Side-chain chemistry of a minibinder against an actinomycete carrier domain

A surface that mixes hydrocarbon with charged and hydroxyl groups poses a double problem: a binder must cover the nonpolar atoms while compensating any polar groups it deprives of water. The site examined here, on a carrier domain-containing protein from Actinomycetes, was of this kind.

Target sequence: MDSTAIETTVRSVLADQGKLSEDAQAIAADADLYRAGMTSHASVNVMLGLEDEFDIEFPEERLTKATFTSVRSITEAVEAIQND

Starting minibinder, 93 residues: SLEEEYLRIALALPEGEKAEFFASALDYLSPEQVVKVIHEAFEEKINNEIFKALKKLTKEVKEILKDPNYDVEEVKEVVLKYVKLISELAEQQ

The predicted pose of the binder on its target:
């Protein structure tokens, strides 16, 4: 799956689960999601939603708050996991 | 709100008392609410190990809740297990 398609799905999951104060479809890819209102609880729900959508499991080294900092960091993590 | 009161109490409790407190909270709050308050109670202490434990807690509770007739005692056991672990991890830092 290419990076654009991954990002589109990531933004959809963020819209559903991220509890963002901004529009998940419009937020800049490198904007800090925690500053945009995403809590650690919301980030875990986003992670679980992405695991379901992409049929992946985040490896333990990516189970960090840092992985979920931005649309870009999430997209890159999913892309890396899919290419393993 | 009831969630806010539970959070305030949890933040004031010694770490060793939090697991039983959150397990008993399931008598008054939904499992989703209790998981949320647990996340909030540990927010300022989250490190990578605590974040992993919170993910496992959240996932295991969600699996139980797939059955609309779930057994609350099963949720209590999961809450006890992971809050004990998280509290121990929080005390190490």
């Amino acid at each position: 799956m290419d990076s654009t398609a991954i990002e589109t799905t990531v933004r959809s999951v963020l819209a559903d689960q991220g509890k963002l104060s901004e529009d998940a479809q419009a937020i800049a890819a490198d904007a800090d999601l925690y500053r945009a209102g995403m809590t650690s609880h919301a980030s875990v729900n986003v992670m679980l939603g992405l695991e379901d959508e992409f049929d992946i499991e985040f490896p333990e080294e990516r189970l960090t708050k840092a992985t979920f900092t931005s649309v870009r960091s999430i997209t890159e993590a999913v892309e890396a996991i899919q290419n393993d | 709100s009831l969630e806010e009161e539970y959070l305030r109490i949890a933040l004031a409790l010694p770490e060793g008392e939090k697991a039983e407190f959150f397990a008993s909270a399931l008598d008054y709050l939904s499992p989703e609410q209790v998981v949320k308050v647990i996340h909030e109670a540990f927010e300022e202490k989250i490190n990578n190990e605590i974040f992993k434990a919170l993910k496992k807690l959240t996932k295991e509770v969600k699996e139980i809740l797939k059955d609309p007739n779930y057994d609350v005692e099963e949720v209590k056991e999961v809450v006890l297990k992971y809050v004990k672990l998280i509290s121990e991890l929080a005390e190490q830092q």

Every structure was computed and every binding outcome inferred from those predictions; nothing was measured.

Initially, the binder's fourth helix laid Phe51, Lys55 and Thr58 across a nonpolar patch formed by target Val44, Met47, Leu48 and Leu63. Its third helix brought His39 against target His41 and Val44, while Glu43 hydrogen-bonded to target Ser40 and formed a salt bridge with target Lys65. All changes were made in the binder, each round starting from the best design so far.

Round 1. Applied to the starting design, Glu43 to Thr, Asn48 to Thr and Lys59 to Arg were predicted to disfavor binding strongly. No reliable pose emerged. Losing the carboxylate that engaged target Ser40 and Lys65 was a plausible cause, though the changes could not be separated.

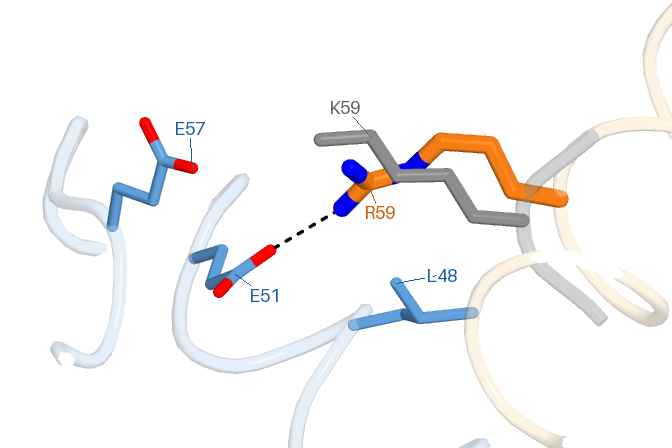
Lys59 to Arg beside target Leu48, Glu51 and Glu57, with the old side chain gray, the new one orange and target residues blue. Here and below, any dashes link polar atoms that lie close in one sampled model; some don't hold up in repeat predictions, and the text doesn't count them.

Round 2. With Glu43 to Gln, Phe51 to His and Lys52 to Phe, the binder's predicted hold was far weaker. Its placement became uncertain. The changes removed the charges paired with target Lys65 and Glu60 and made a central ring more polar, any of which could have contributed.

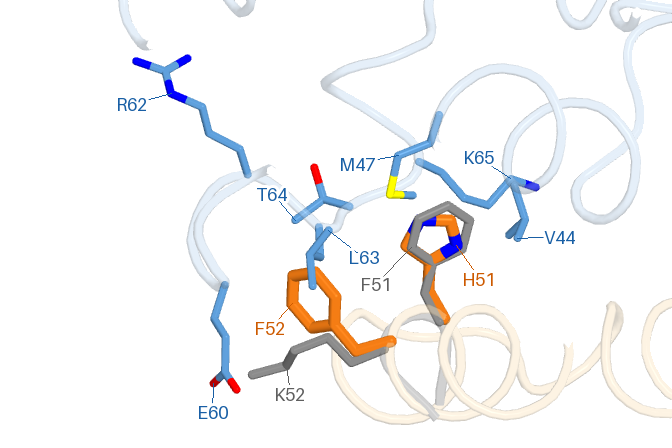
Phe51 to His and Lys52 to Phe, overlaid on the earlier pose, near target Met47, Glu60 and Leu63.

Round 3. What Lys55 to Leu and Thr58 to Glu produced was much weaker modelled binding. Leu55 touched target Met47 and Leu63 but lacked the salt bridge to target Glu51. Glu58 hydrogen-bonded to target His41 but left Leu48. New hydrogen bonds, here and elsewhere, apparently could not offset these losses and a charge beside target Val44.

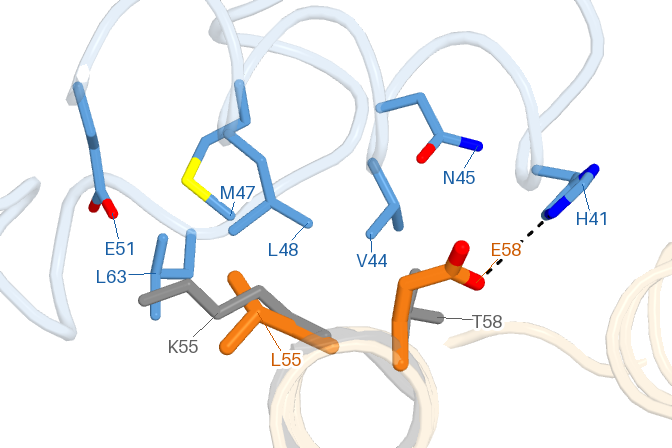
Lys55 to Leu and Thr58 to Glu near target His41, Val44, Leu48 and Glu51.

Round 4. With Phe51 to Arg, Lys52 to Leu and Lys56 to His, the binder was expected to bind far less avidly. No dependable complex was found. Arginine probably suited target Val44, Met47 and Leu63 poorly, and leucine could not preserve the salt bridge to target Glu60.

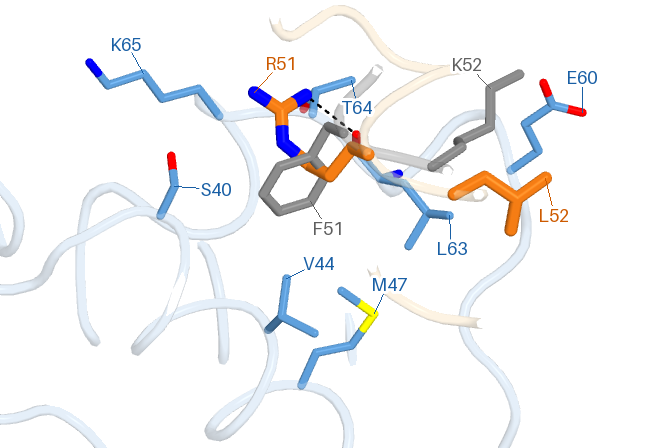
Phe51 to Arg and Lys52 to Leu near target Val44, Met47 and Glu60.

Round 5. The variant with His39 to Phe and Asn47 to Asp showed much better predicted binding, and both changes were carried forward. Phe39 retained contact with target His41 and Val44 and added Ser40, whereas loop residue 47 had no persistent contact before or after. The larger, less polar ring was therefore the likelier cause, although it was not tested alone.

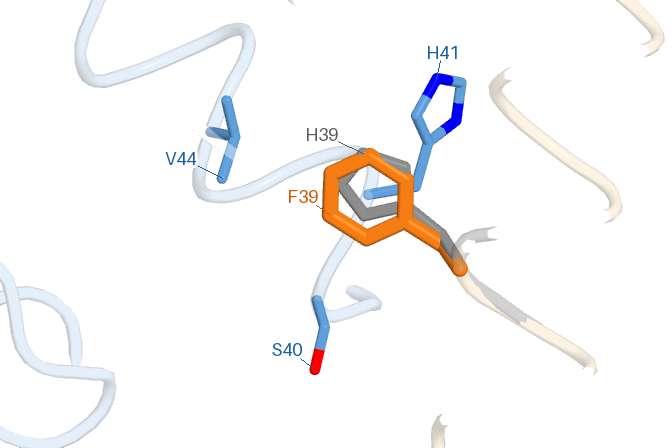
His39 to Phe beside target Ser40, His41 and Val44.

Round 6. Applied to the best design so far, Lys55 to Glu and Lys56 to Glu strongly disfavored computed binding. The salt bridge from position 55 to target Glu51 disappeared, and neighboring binder residues lost nonpolar contacts. Repulsion from target Glu51 and Glu60 may have disturbed the helix's fit.

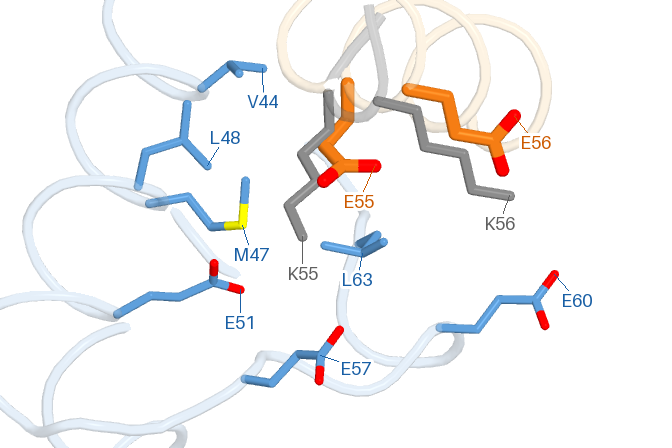
Lys55 to Glu and Lys56 to Glu near target Glu51, Glu57 and Glu60.

Round 7. With Lys36 to Asn, Glu43 to Leu and Lys59 to Met, the modelled hold was much weaker. The binder could not be placed reliably. Neutral replacements could not maintain the bridges from Glu43 to target Lys65 and from Lys59 to target Glu51, which may have helped orient it.

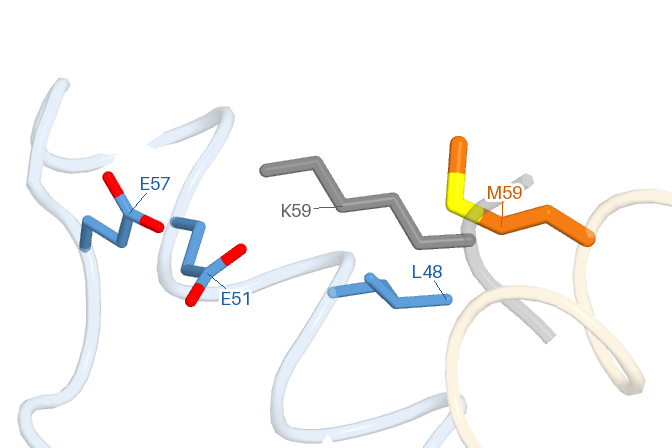
Lys59 to Met beside target Leu48, Glu51 and Glu57.

Round 8. Val37 to Ile and Asp47 to Asn produced essentially unaltered predicted binding and were not retained. Neither position engaged the target steadily. That Asn47 returned without evident cost supported Phe39 as the source of the earlier gain.

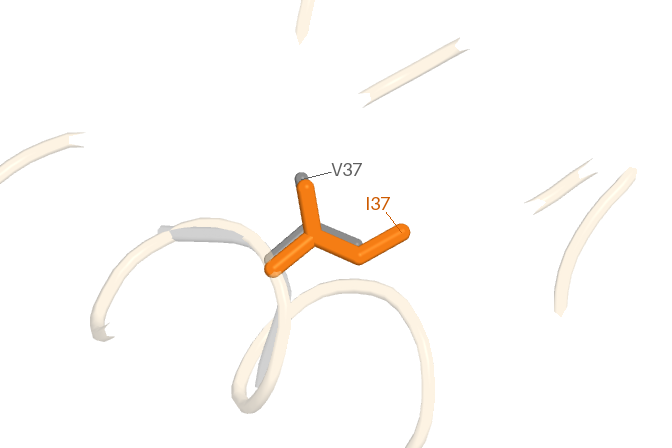
Val37 to Ile, with no target residue near enough to draw.

Round 9. With Glu32 to Asp, Asn48 to Asp and Ala90 to Val, the binder was expected to bind much as before. Asp48 rested against target Thr64 as the similarly shaped asparagine had, and the other positions made no lasting contact. None was kept.

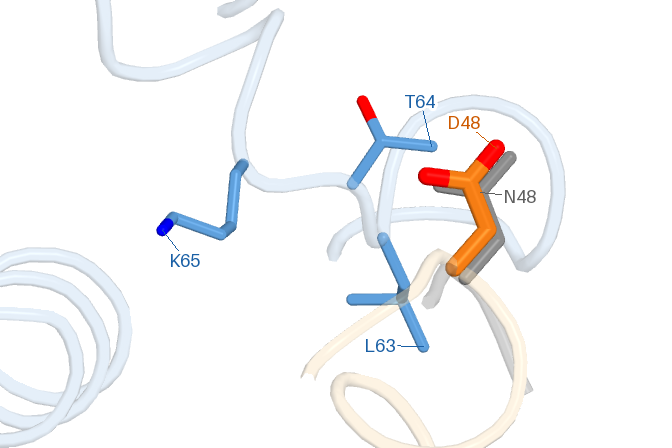
Asn48 to Asp beside target Leu63, Thr64 and Lys65.

Round 10. The variant with Lys36 to Ser, Ile46 to Thr and Phe51 to Gln showed far poorer predicted binding. Its pose was unresolved. Glutamine probably could not replace a ring that spanned the target from Val44 to Phe68, although the other changes also shortened side chains that had met target His41 and Lys65.

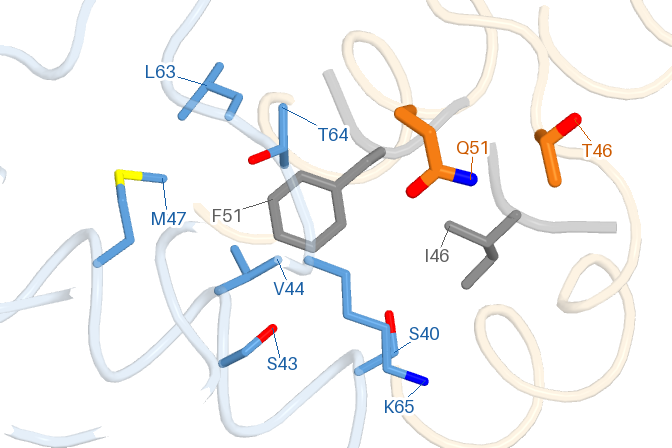
Phe51 to Gln and Ile46 to Thr near target Val44, Met47 and Lys65.

Round 11. Ile46 to Leu, Asn48 to Ser and Thr58 to Tyr strongly disfavored modelled binding. Tyr58 gained contacts, including a hydrogen bond to target Asn45, but Ser48 only grazed the surface. Binder Phe51 lost target Met47 and Lys65, suggesting that the bulky new ring had eased the helix out of position.

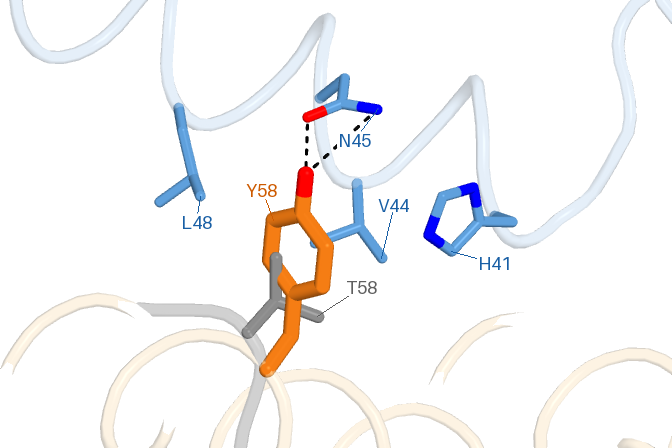
Thr58 to Tyr beside target His41, Val44, Asn45 and Leu48.

Round 12. With Phe51 to Tyr, Lys55 to Tyr and Lys56 to Tyr, the predicted hold was stronger, and all three were carried forward. Tyr51 kept most of its predecessor's contacts and hydrogen-bonded to target Ser43. Tyr55 exchanged the salt bridge to target Glu51 for a hydrogen bond while covering the nonpolar patch. Where Lys56 had only brushed target Glu60, Tyr56 hydrogen-bonded to it and reached target Leu63. Rings tipped with hydroxyls appeared to suit this mixed surface, though no single change could be credited.

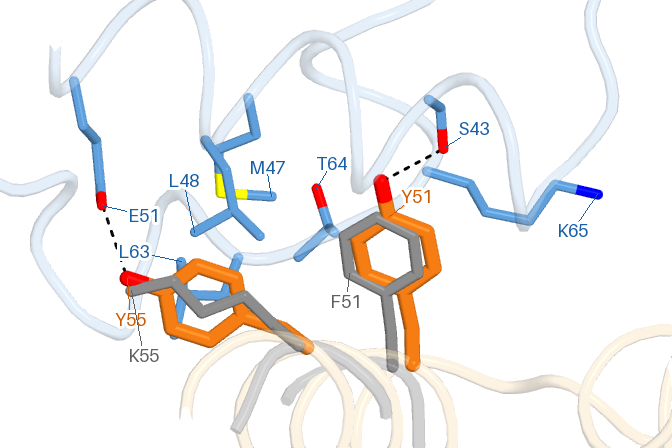
Phe51 to Tyr and Lys55 to Tyr near target Ser43, Met47, Glu51 and Leu63.

Round 13. What Val35 to Ile and Lys59 to His produced was about the same computed binding, and neither was kept. Position 35 remained marginal. His59 stayed against target Leu48 but lacked lysine's salt bridges to target Glu51 and Glu57, suggesting that these added little here.

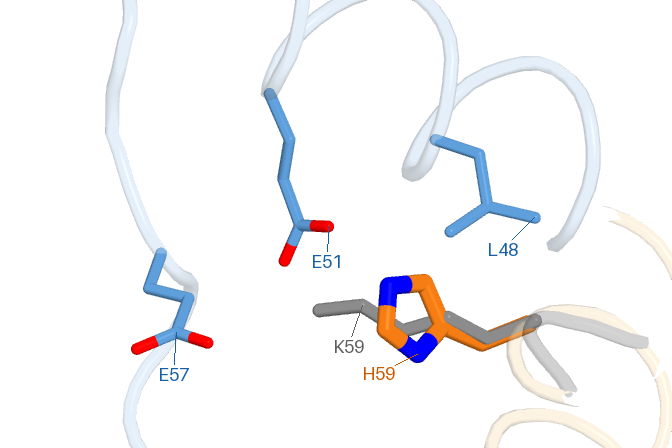
Lys59 to His beside target Leu48, Glu51 and Glu57.

Round 14. With Lys36 to Gln, Asn48 to Gly and Tyr51 to Phe, the binder was expected to bind less avidly. Gln36 still met target His41, but Gly48 lost target Thr64 and Phe51 could not hydrogen-bond to target Ser43. Either loss, or glycine's tendency to destabilize helices, might have been responsible.

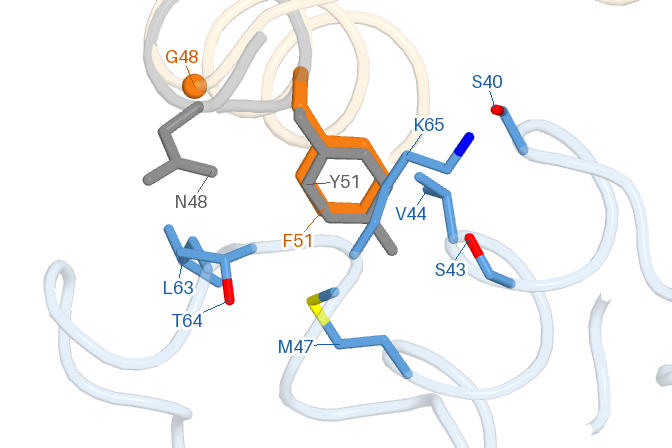
Tyr51 to Phe and Asn48 to Gly near target Ser43, Leu63 and Thr64.

Round 15. The variant with Phe39 to Thr and Ile46 to Asn showed poorer predicted binding. Thr39 no longer reached target Val44, and Asn46 traded contact with target Lys65 for a hydrogen bond to target Ser40. That bond seemingly did not repay the lost packing.

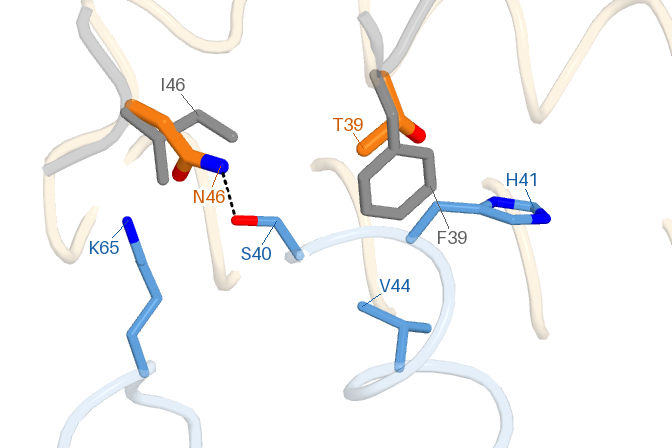
Phe39 to Thr and Ile46 to Asn near target Ser40, His41, Val44 and Lys65.

Round 16. Applied to the best design so far, Glu43 to Tyr, Tyr51 to Thr and Lys59 to Trp strongly disfavored predicted binding. No trustworthy arrangement emerged. New rings at the edges apparently could not substitute for the central ring and the salt bridge to target Lys65.

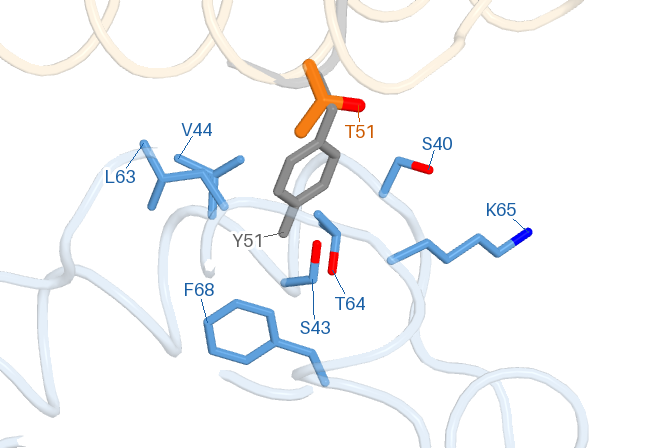
Tyr51 to Thr near target Ser43, Val44, Leu63 and Phe68.

Round 17. With Phe39 to Glu and Asn48 to Met, the modelled hold was far weaker. The binder adopted a different pose, in which Glu39 had no stable contact and Met48 left target Thr64 for a site including Val44, Met47 and Phe68. A carboxylate probably fitted poorly where the phenyl ring had lain, though methionine may also have driven the shift.

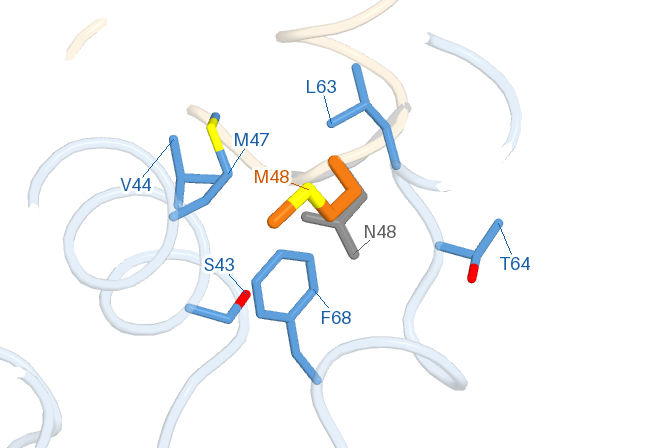
Asn48 to Met near target Val44, Met47 and Phe68, with the earlier binder overlaid on the new pose.

Round 18. Tyr51 to Ala, Lys59 to His and Lys62 to Met produced much weaker predicted binding. No pose could be assigned with confidence. Since His59 had been tolerated earlier, removal of the central ring was the likeliest cause, although replacing Lys62 beside target Leu48 may have contributed.

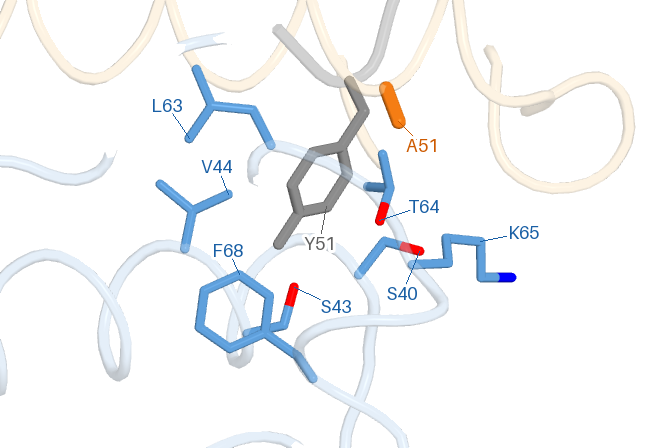
Tyr51 to Ala near target Ser43, Val44, Leu63 and Phe68.

The best design overall came from round 12 and carried His39 to Phe, Asn47 to Asp, Phe51 to Tyr, Lys55 to Tyr and Lys56 to Tyr. Its interface was confidently modelled, and its predicted binding was far better than that of the start.

Final sequence: SLEEEYLRIALALPEGEKAEFFASALDYLSPEQVVKVIFEAFEEKIDNEIYKALYYLTKEVKEILKDPNYDVEEVKEVVLKYVKLISELAEQQ

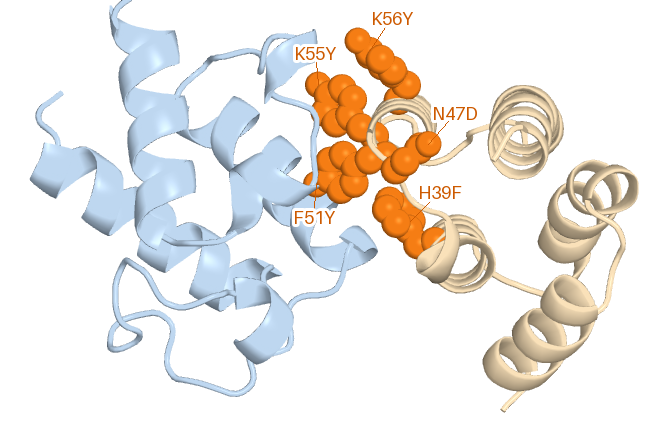
The final complex, with the target pale blue, the binder pale orange and side chains differing from the start as orange spheres.

The predictions favored aromatic coverage of the target's nonpolar patch, with hydrogen bonds at its rim. On the binder, this meant phenylalanine at 39 against target His41 and Val44, and tyrosines at 51, 55 and 56 reaching target Ser43, Glu51 and Glu60, respectively. They also favored keeping Glu43 opposite target Ser40 and Lys65, and a compact threonine at 58. Binder position 59 tolerated histidine, and 48 tolerated aspartate.

Because changes came in groups, the features to avoid remained inferences: small or strongly polar residues at binder positions 39 and 51, acids facing the target's glutamates, loss of the carboxylate at 43, and bulk or charge at 58. An added hydrogen bond did not improve predicted binding when the established packing deteriorated around it.